# Reading a nanobody interface on a Caulobacteraceae beta-helix protein

The target is a right-handed parallel beta-helix repeat-containing protein from Caulobacteraceae, possibly a single domain of it: MTDAANPILTLEPLGPGPTYTRINIWLPQLYIESARAGSQVIENRRFEGCLFEGPAVIIPVARCEFNGCDLGDQQGDPRSLMLAPLGKNRVVGPIAFKNCQFINCRFLGVGFTGEPAFLDDLTQAISGGAAQ

The starting binder is a 124-residue nanobody: QVQLQQSGGGLVQAGGSLRLSCAASGRTFDDYNFGWFRQAPGKEREFVGGIFLSVIIITYADSVRGRFTISRDDAKATVYLQMNSLKPEDTAVYYCATVRKGERILKPSDLDIWGQGTQVTVSS

Structure prediction before any mutation:
């Protein structure tokens, strides 16, 4: 008996989906489960009413949809959530998503990176079209 | 150049639903971001929601979140505004508008192309 001082924290598996409804998702856990299942890219998932928790950075690679999402810091400059690539809009380290839909989700402690056009559109979406 | 033809609208009782349509001319549909705006009498035109196409990003003003849904049909080159749980406060002329992808700010003064407007009236 070697671990009486501190119990091991056990996370309930998120599972393969493909649809996740009204749950909290720790992004590192989602990535680890996908990677152990053989994919370094999180693909073909639908998230409805979920809370995504960081610390993490997301890059939507292809065919992603963000519909009605709350991306976090509503009081600050929305660009605080954005990480611009220094090179040709590819970065190492972010969690990649492909063909995933985020419907009415919230994000806490999560940054976003991608192509300049995506980051510009995301900035506008957070600010609303009527910010002027 | 894109032209926008709006349809839908009219009179509905509180709690009812309407779907507004905004049909874009043909093959340039994928080059543009789309927004829905509304203007009540004596008020400034306000943002309702929009769809940004660099990645599909759909966002809503707080006053309509959870009640209104934006969608698109690529085959028909049409953007929709589904309005549910309508309130008298939603009474306004509704406009669809568009801007080229890569434009930095989606605000009324920066938009190139507007639909003709559609009256929505919600009676109590």
């Amino acid at each position: 008996m070697t671990d009486a001082a501190n119990p091991i924290l056990t996370l309930e598996p998120l599972g393969p989906g493909p649809t996740y409804t009204r749950i909290n998702i720790w992004l590192p856990q989602l990535y680890i489960e996908s990677a152990r299942a053989g994919s370094q890219v999180i693909e073909n998932r639908r998230f409805e009413g979920c809370l995504f928790e960081g610390p993490a950075v997301i890059i939507p690679v292809a065919r992603c949809e963000f519909n009605g999402c709350d991306l976090g810091d509503q009081q600050g400059d929305p660009r605080s959530l954005m990480l611009a690539p220094l090179g040709k809009n590819r970065v190492v380290g972010p969690i990649a998503f492909k063909n995933c839909q985020f419907i009415n989700c919230r994000f806490l402690g999560v940054g976003f990176t991608g192509e300049p056009a995506f980051l510009d559109d995301l900035t506008q979406a957070i600010s609303g079209g009527a910010a002027q | 150049q894109v032209q926008l033809q709006q349809s839908g609208g009219g009179l509905v009782q509180a709690g009812g639903s309407l779907r507004l349509s905004c049909a874009a001319s043909g093959r340039t549909f994928d080059d543009y971001n789309f927004g829905w705006f509304r203007q009540a009498p004596g008020k400034e035109r306000e943002f309702v929601g929009g769809i940004f196409l660099s990645v599909i990003i759909i966002t809503y003003a707080d006053s309509v979140r959870g009640r209104f849904t934006i969608s698109r049909d690529d085959a028909k080159a049409t953007v929709y505004l589904q309005m549910n749980s309508l309130k008298p406060e939603d009474t306004a002329v509704y406009y669809c508008a568009t801007v080229r992808k890569g434009e930095r700010i989606l605000k009324p003064s920066d938009l190139d192309i507007w639909g003709q407007g559609t009256q929505v009236t919600v009676s109590s």

The site combines a target strand and loop, Cys64 to Gly68, with a target helix, Ala117 to Gly129. The binder's CDR2 pairs with the strand, backbone to backbone, and rests side chains against the helix. Its CDR3 meets the helix around target Gln124. Numbering runs sequentially along each chain and follows no antibody scheme.

All structures and outcomes here are computed, so experiments might tell a different story. Each round mutates the working design, meaning the best binder so far.

## The two ends of the CDR2 contact

Round 1 changes serine 54 to glycine, and this variant is expected to come out about level with the working design. Ser54 lies against target Ala117 and hydrogen-bonds to target Asp121, whereas glycine makes no lasting contact. The serine's interactions therefore seem dispensable, but the mutation is not adopted.

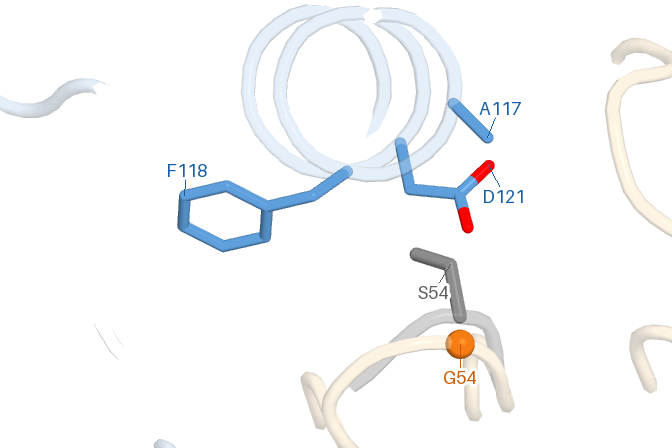
Serine 54 to glycine beside target Ala117, Phe118 and Asp121, with the old side chain gray, the new one orange and target residues blue. Here and below, any dashes link polar atoms that lie close in one sampled model; the discussion ignores those that don't recur across predictions.

In round 2, the binder bearing isoleucine 58 to leucine is predicted to underperform the working design. Ile58 forms backbone hydrogen bonds with target Phe66 and Gly68 and touches target Asn67. The variant cannot be placed reliably, so its contacts are unknown. Isoleucine branches at its beta carbon, which favors strand geometry, and leucine may support the pairing less well.

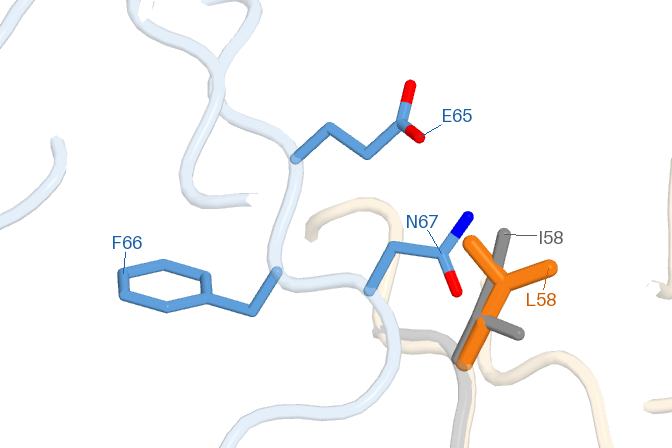
Isoleucine 58 to leucine, with target Glu65, Phe66 and Asn67.

## CDR3 and the end of the helix

Assuming the binder acquires leucine 106 to methionine in round 3, the complex is predicted to be more stable. Both side chains touch target Gln124, but methionine trades target Gly129 for Gly128. Its flexible, unbranched chain may settle more easily against the backbone that these glycines expose. Met106 joins the working design.

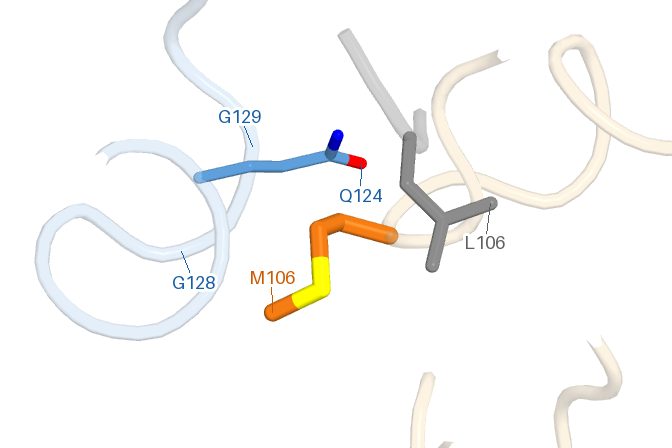
Leucine 106 to methionine, with target Gln124, Gly128 and Gly129.

For round 4's glutamate 103 to arginine variant, the modelled interface binds better. Glu103 only grazes target Gln124 at this stage, and arginine has no steady partner, so direct contacts do not explain the gain. Replacing a negative charge with a positive one may suit a site that includes the acidic target Asp121. Arg103 is carried forward.

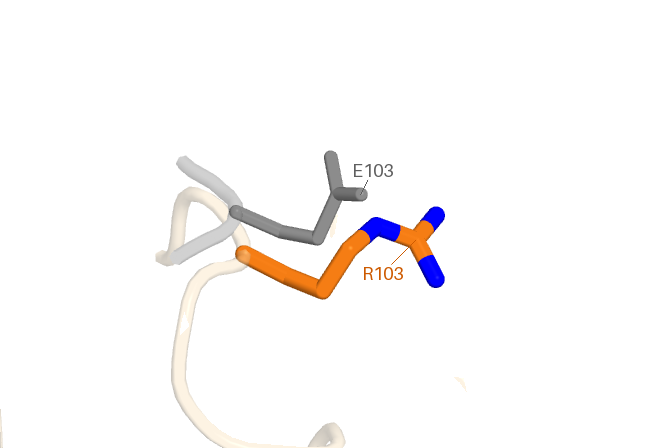
Glutamate 103 to arginine, with no target residue near enough to draw.

## Along the strand and the helix face

If round 5's isoleucine 56 to aspartate is tested, it is expected to fall far behind the working design. Ile56 pairs its backbone with target Cys64 and Phe66 and leans on target Glu65. No dependable pose emerges for the variant. Aspartate is a poor strand former and would put a negative charge beside that glutamate, and either could hurt.

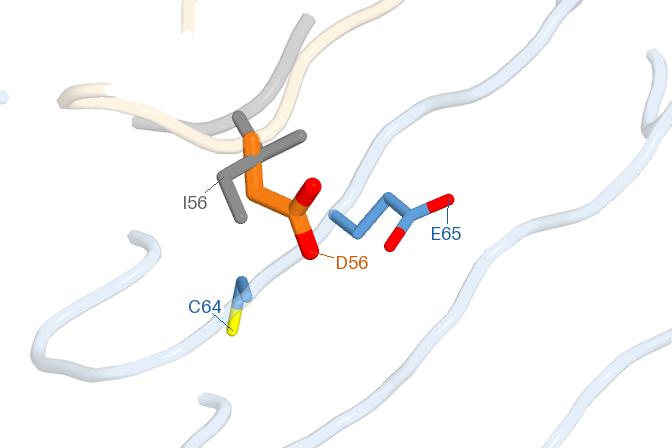
Isoleucine 56 to aspartate, laid onto the earlier design's pose beside target Cys64 and Glu65.

In round 6, the binder carrying isoleucine 57 to methionine is predicted to do far worse than the working design. Ile57 sits against target Phe118, Asp121 and Leu122. Methionine keeps only the last of these and reaches target Phe66 and Ala125 instead. Binder Arg65 also loses its hydrogen bond to target Gly68, and binder Met106 leaves target Gln124. This largely hydrophobic spot appears to select for shape.

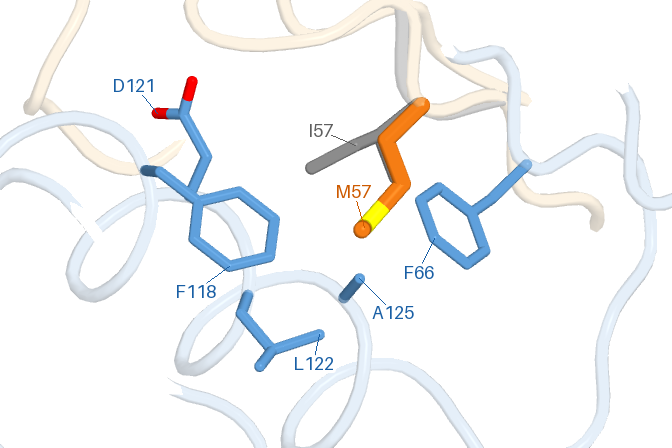
Isoleucine 57 to methionine, among target Phe66, Phe118, Asp121, Leu122 and Ala125.

With isoleucine 105 to serine in round 7, the complex is computed to be far less stable. This CDR3 position keeps its backbone hydrogen bond to target Gln124, though binder Arg104 loses contact with that residue. New hydrogen bonds from binder Asn33 to target Asp121 and Gln124 do not compensate, nor does binder Phe47 reaching target Gly128. Isoleucine's nonpolar bulk may help hold the loop in shape.

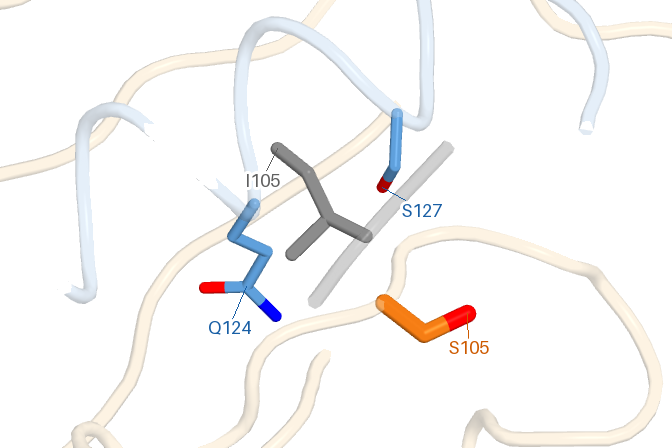
Isoleucine 105 to serine near target Gln124 and Ser127, with the old binder laid onto the new pose.

For round 8's isoleucine 56 to phenylalanine variant, predicted binding is worse. Phenylalanine still touches target Cys64 and Glu65 and pairs with target Phe66, but the backbone bond to Cys64 is gone, and neighboring CDR2 contacts reshuffle. Together with the aspartate result, this suggests that position 56 needs a residue suited to a strand.

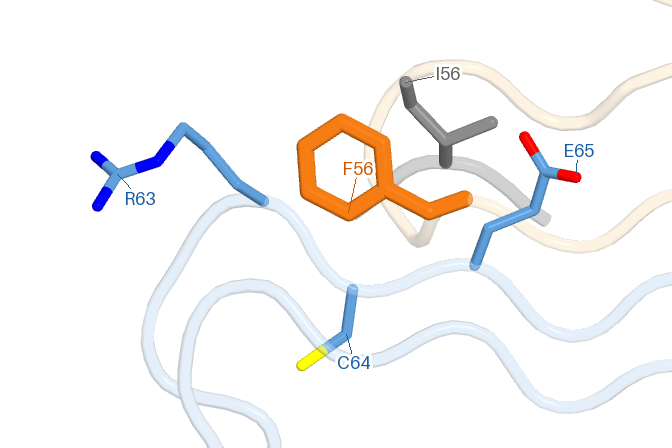
Isoleucine 56 to phenylalanine, with target Arg63, Cys64 and Glu65.

Round 9 tests valine 55 to isoleucine, which is expected to come out behind the working design. Val55 bridges the two halves of the site, touching target Pro60, Cys64, Phe66 and Phe118. Isoleucine retains only Phe118, so one extra carbon seems too much for the space. Farther away, binder Arg65 loses its bond to target Gly68, and binder Ile105 and Met106 let go of target Gln124.

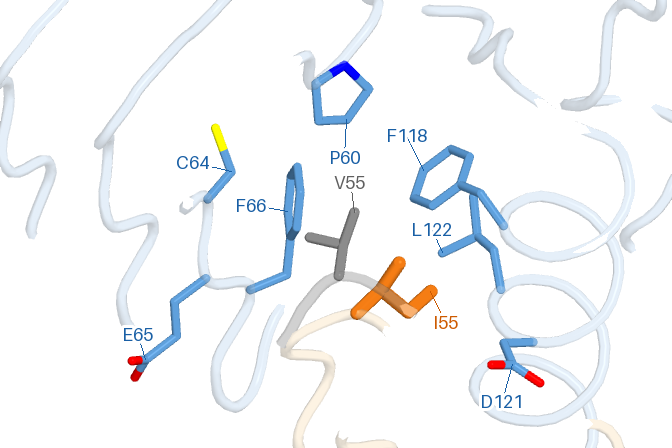
Valine 55 to isoleucine, among target residues including Pro60, Cys64, Phe66 and Phe118.

In round 10, the binder bearing isoleucine 58 to phenylalanine underperforms the working design in the prediction. Backbone pairing survives and the ring adds contact with target Glu65, but hydrogen bonds from binder Arg65 to target Gly68 and from binder Ile105 to target Gln124 disappear. Like leucine, phenylalanine lacks a beta branch, which may matter more here than added surface.

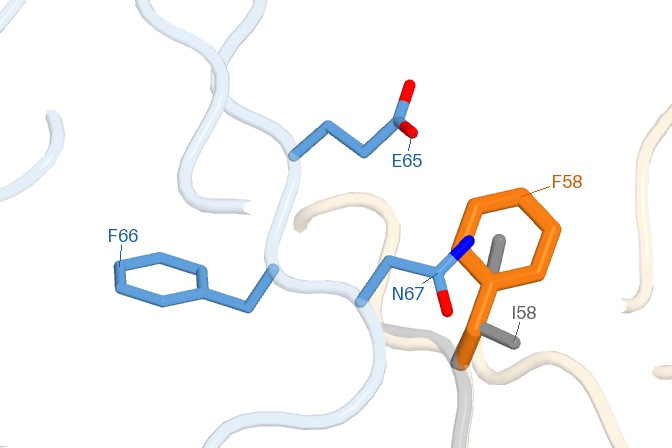
Isoleucine 58 to phenylalanine, with target Glu65, Phe66 and Asn67.

## Around target Asp121, Gln124 and Ala125

Assuming the binder takes on phenylalanine 52 to glutamate in round 11, the complex is predicted to be far less stable. The CDR2 ring covers target Asp121, Gln124 and Ala125, while the glutamate variant has no trustworthy placement. Losing that nonpolar cover and bringing a carboxylate toward the aspartate are plausible causes.

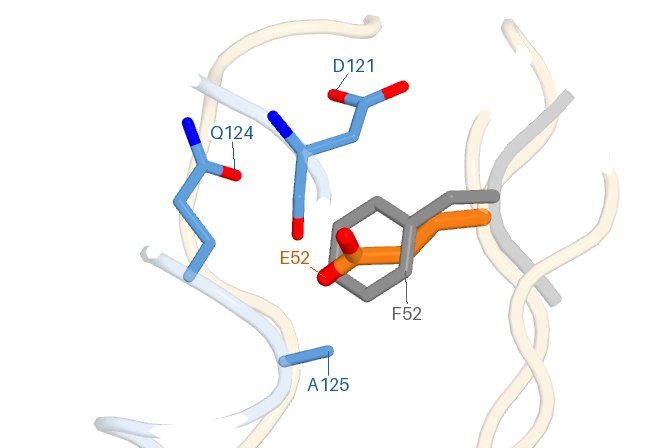
Phenylalanine 52 to glutamate, with target Asp121, Gln124 and Ala125.

For round 12's isoleucine 57 to valine variant, the modelled interface binds worse. Valine touches target Phe66 and Leu122 but gives up target Phe118 and Asp121. Binder Gly102 gains a backbone bond to that aspartate, while binder Ile105 and Met106 lose target Gln124. Since both shorter valine and longer methionine fare worse, isoleucine probably fits this space closely.

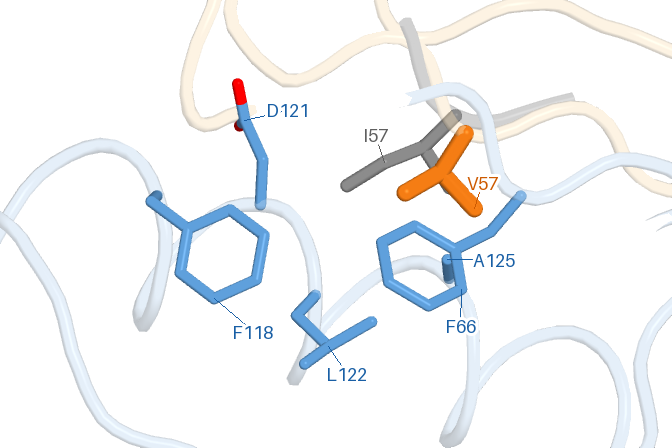
Isoleucine 57 to valine, among target Phe66, Phe118, Asp121, Leu122 and Ala125.

If round 13's phenylalanine 52 to tyrosine is tested, it is expected to trail the working design. The ring touches the same target residues, yet CDR3 contacts shift just as in the previous round. The added hydroxyl may be awkward to accommodate, which would agree with glutamate in arguing against polarity here.

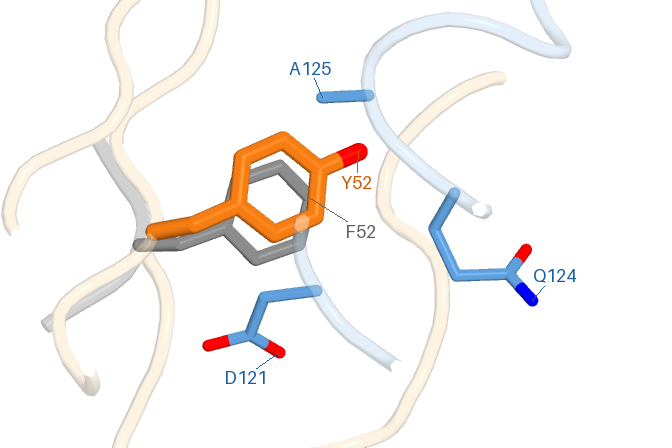
Phenylalanine 52 to tyrosine, with target Asp121, Gln124 and Ala125.

In round 14, the binder with arginine 104 to glutamine is predicted to perform below the working design. Glutamine preserves this CDR3 position's contact with target Gln124 and adds a backbone hydrogen bond to it, but binder Met106 loses its own contact there. The missing positive charge may also count, consistent with the result at binder position 103.

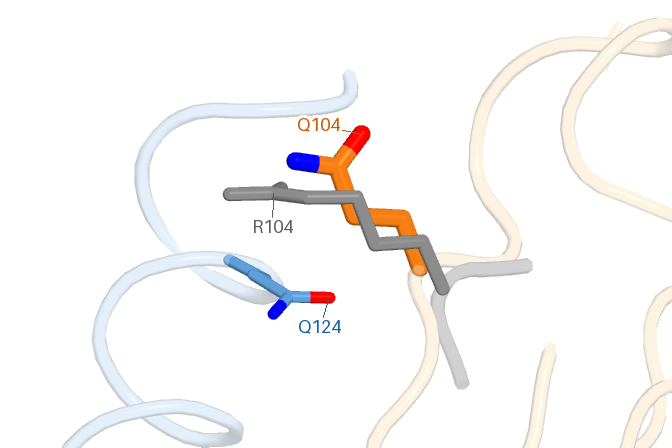
Arginine 104 to glutamine, beside target Gln124.

Given threonine 59 to lysine in round 15, the computed complex is far less stable. Both residues lie against target Ala125 and hydrogen-bond to its backbone, so local contacts do not explain the drop. Binder Ile105 and Met106 both lose target Gln124, suggesting that a long side chain at this CDR2 position disturbs how the helix sits. Positive charge evidently does not help everywhere.

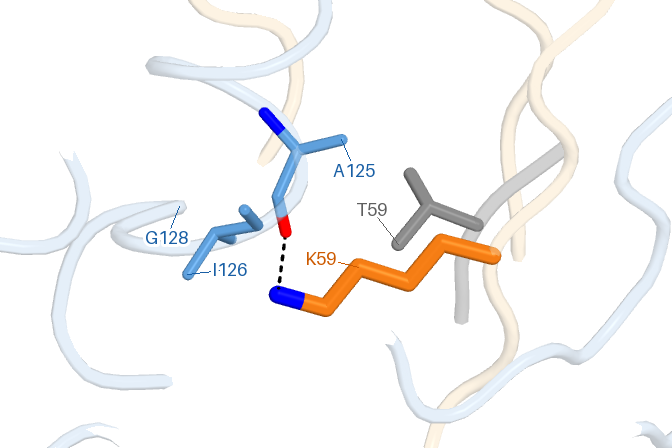
Threonine 59 to lysine, with target Ala125, Ile126 and Gly128.

For round 16's isoleucine 105 to arginine variant, predicted binding is far worse. The backbone hydrogen bond to target Gln124 gives way to glancing contact with target Gln124 and Gly129. Binder Arg104 and Met106 lose their hold on the helix too. As with serine, a polar replacement seems to leave CDR3 poorly supported.

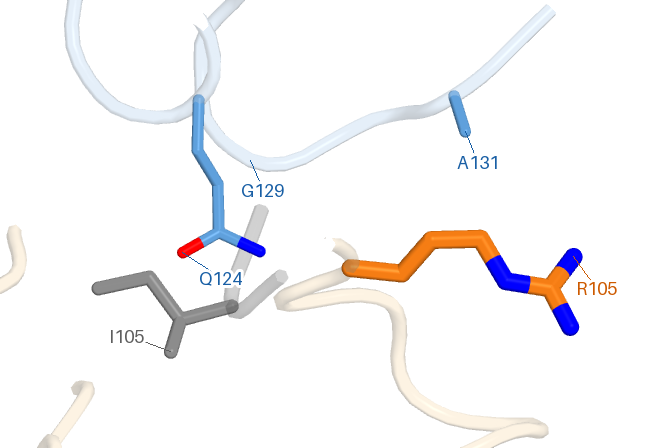
Isoleucine 105 to arginine near target Gln124, Gly129 and Ala131, with the old binder laid onto the new pose.

Round 17 tests phenylalanine 52 to leucine, which is expected to come out ahead of the working design. Leucine keeps target Asp121 and Gln124 and releases target Ala125, while binder Ser54 now presses against the aspartate. Binder Val55 loses target Cys64, and binder Arg65 its bond to target Gly68. Despite those losses, a smaller nonpolar side chain may seat CDR2 more comfortably on the helix. Leu52 is kept.

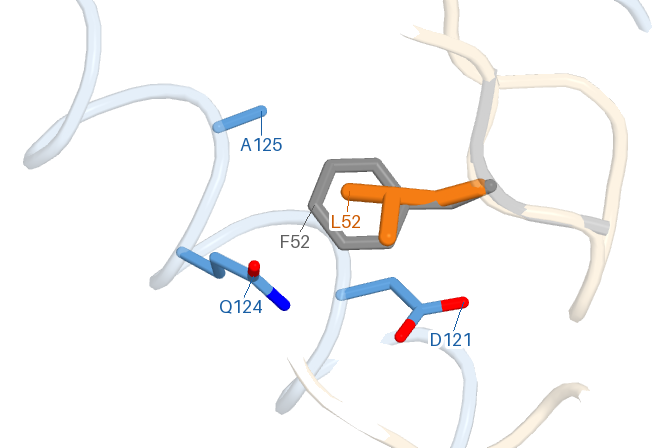
Phenylalanine 52 to leucine, with target Asp121, Gln124 and Ala125.

## The interface as a whole

The best design combines leucine 106 to methionine, glutamate 103 to arginine and phenylalanine 52 to leucine. It is predicted to bind far better than the starting nanobody, and its interface is modelled with confidence.

Its sequence is: QVQLQQSGGGLVQAGGSLRLSCAASGRTFDDYNFGWFRQAPGKEREFVGGILLSVIIITYADSVRGRFTISRDDAKATVYLQMNSLKPEDTAVYYCATVRKGRRIMKPSDLDIWGQGTQVTVSS

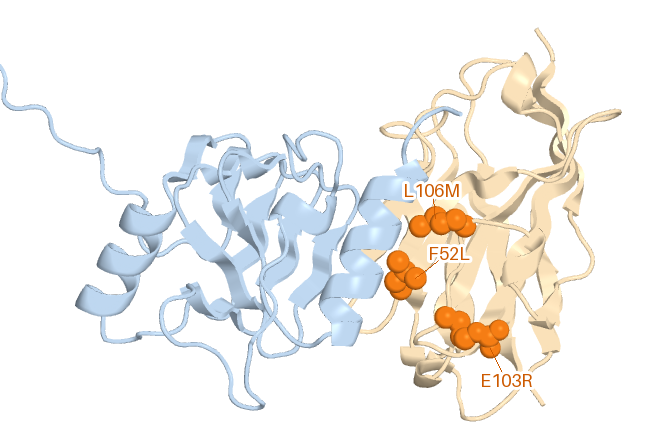
The final complex, with the target pale blue, the binder pale orange and side chains that differ from the start as orange spheres.

Against this target, the predictions favor a CDR2 that pairs with the target strand through beta-branched Ile56 and Ile58. They also favor closely sized hydrophobic residues facing the helix, namely binder Val55 and Ile57, along with compact Thr59 and nonpolar Leu52. Binder position 54 tolerates glycine. In CDR3, they favor hydrophobic Ile105, flexible Met106 and arginines at 103 and 104, in a loop that stays engaged with target Gln124.

They disfavor acidic residues at binder positions 52 and 56, tyrosine at 52, lysine at 59, polar replacements at 105, resizing at 55 or 57, and loss of the beta branch at 56 or 58. Several unfavorable CDR2 mutations keep their own contacts while loosening CDR3, so the favored design is one that fits strand and helix together.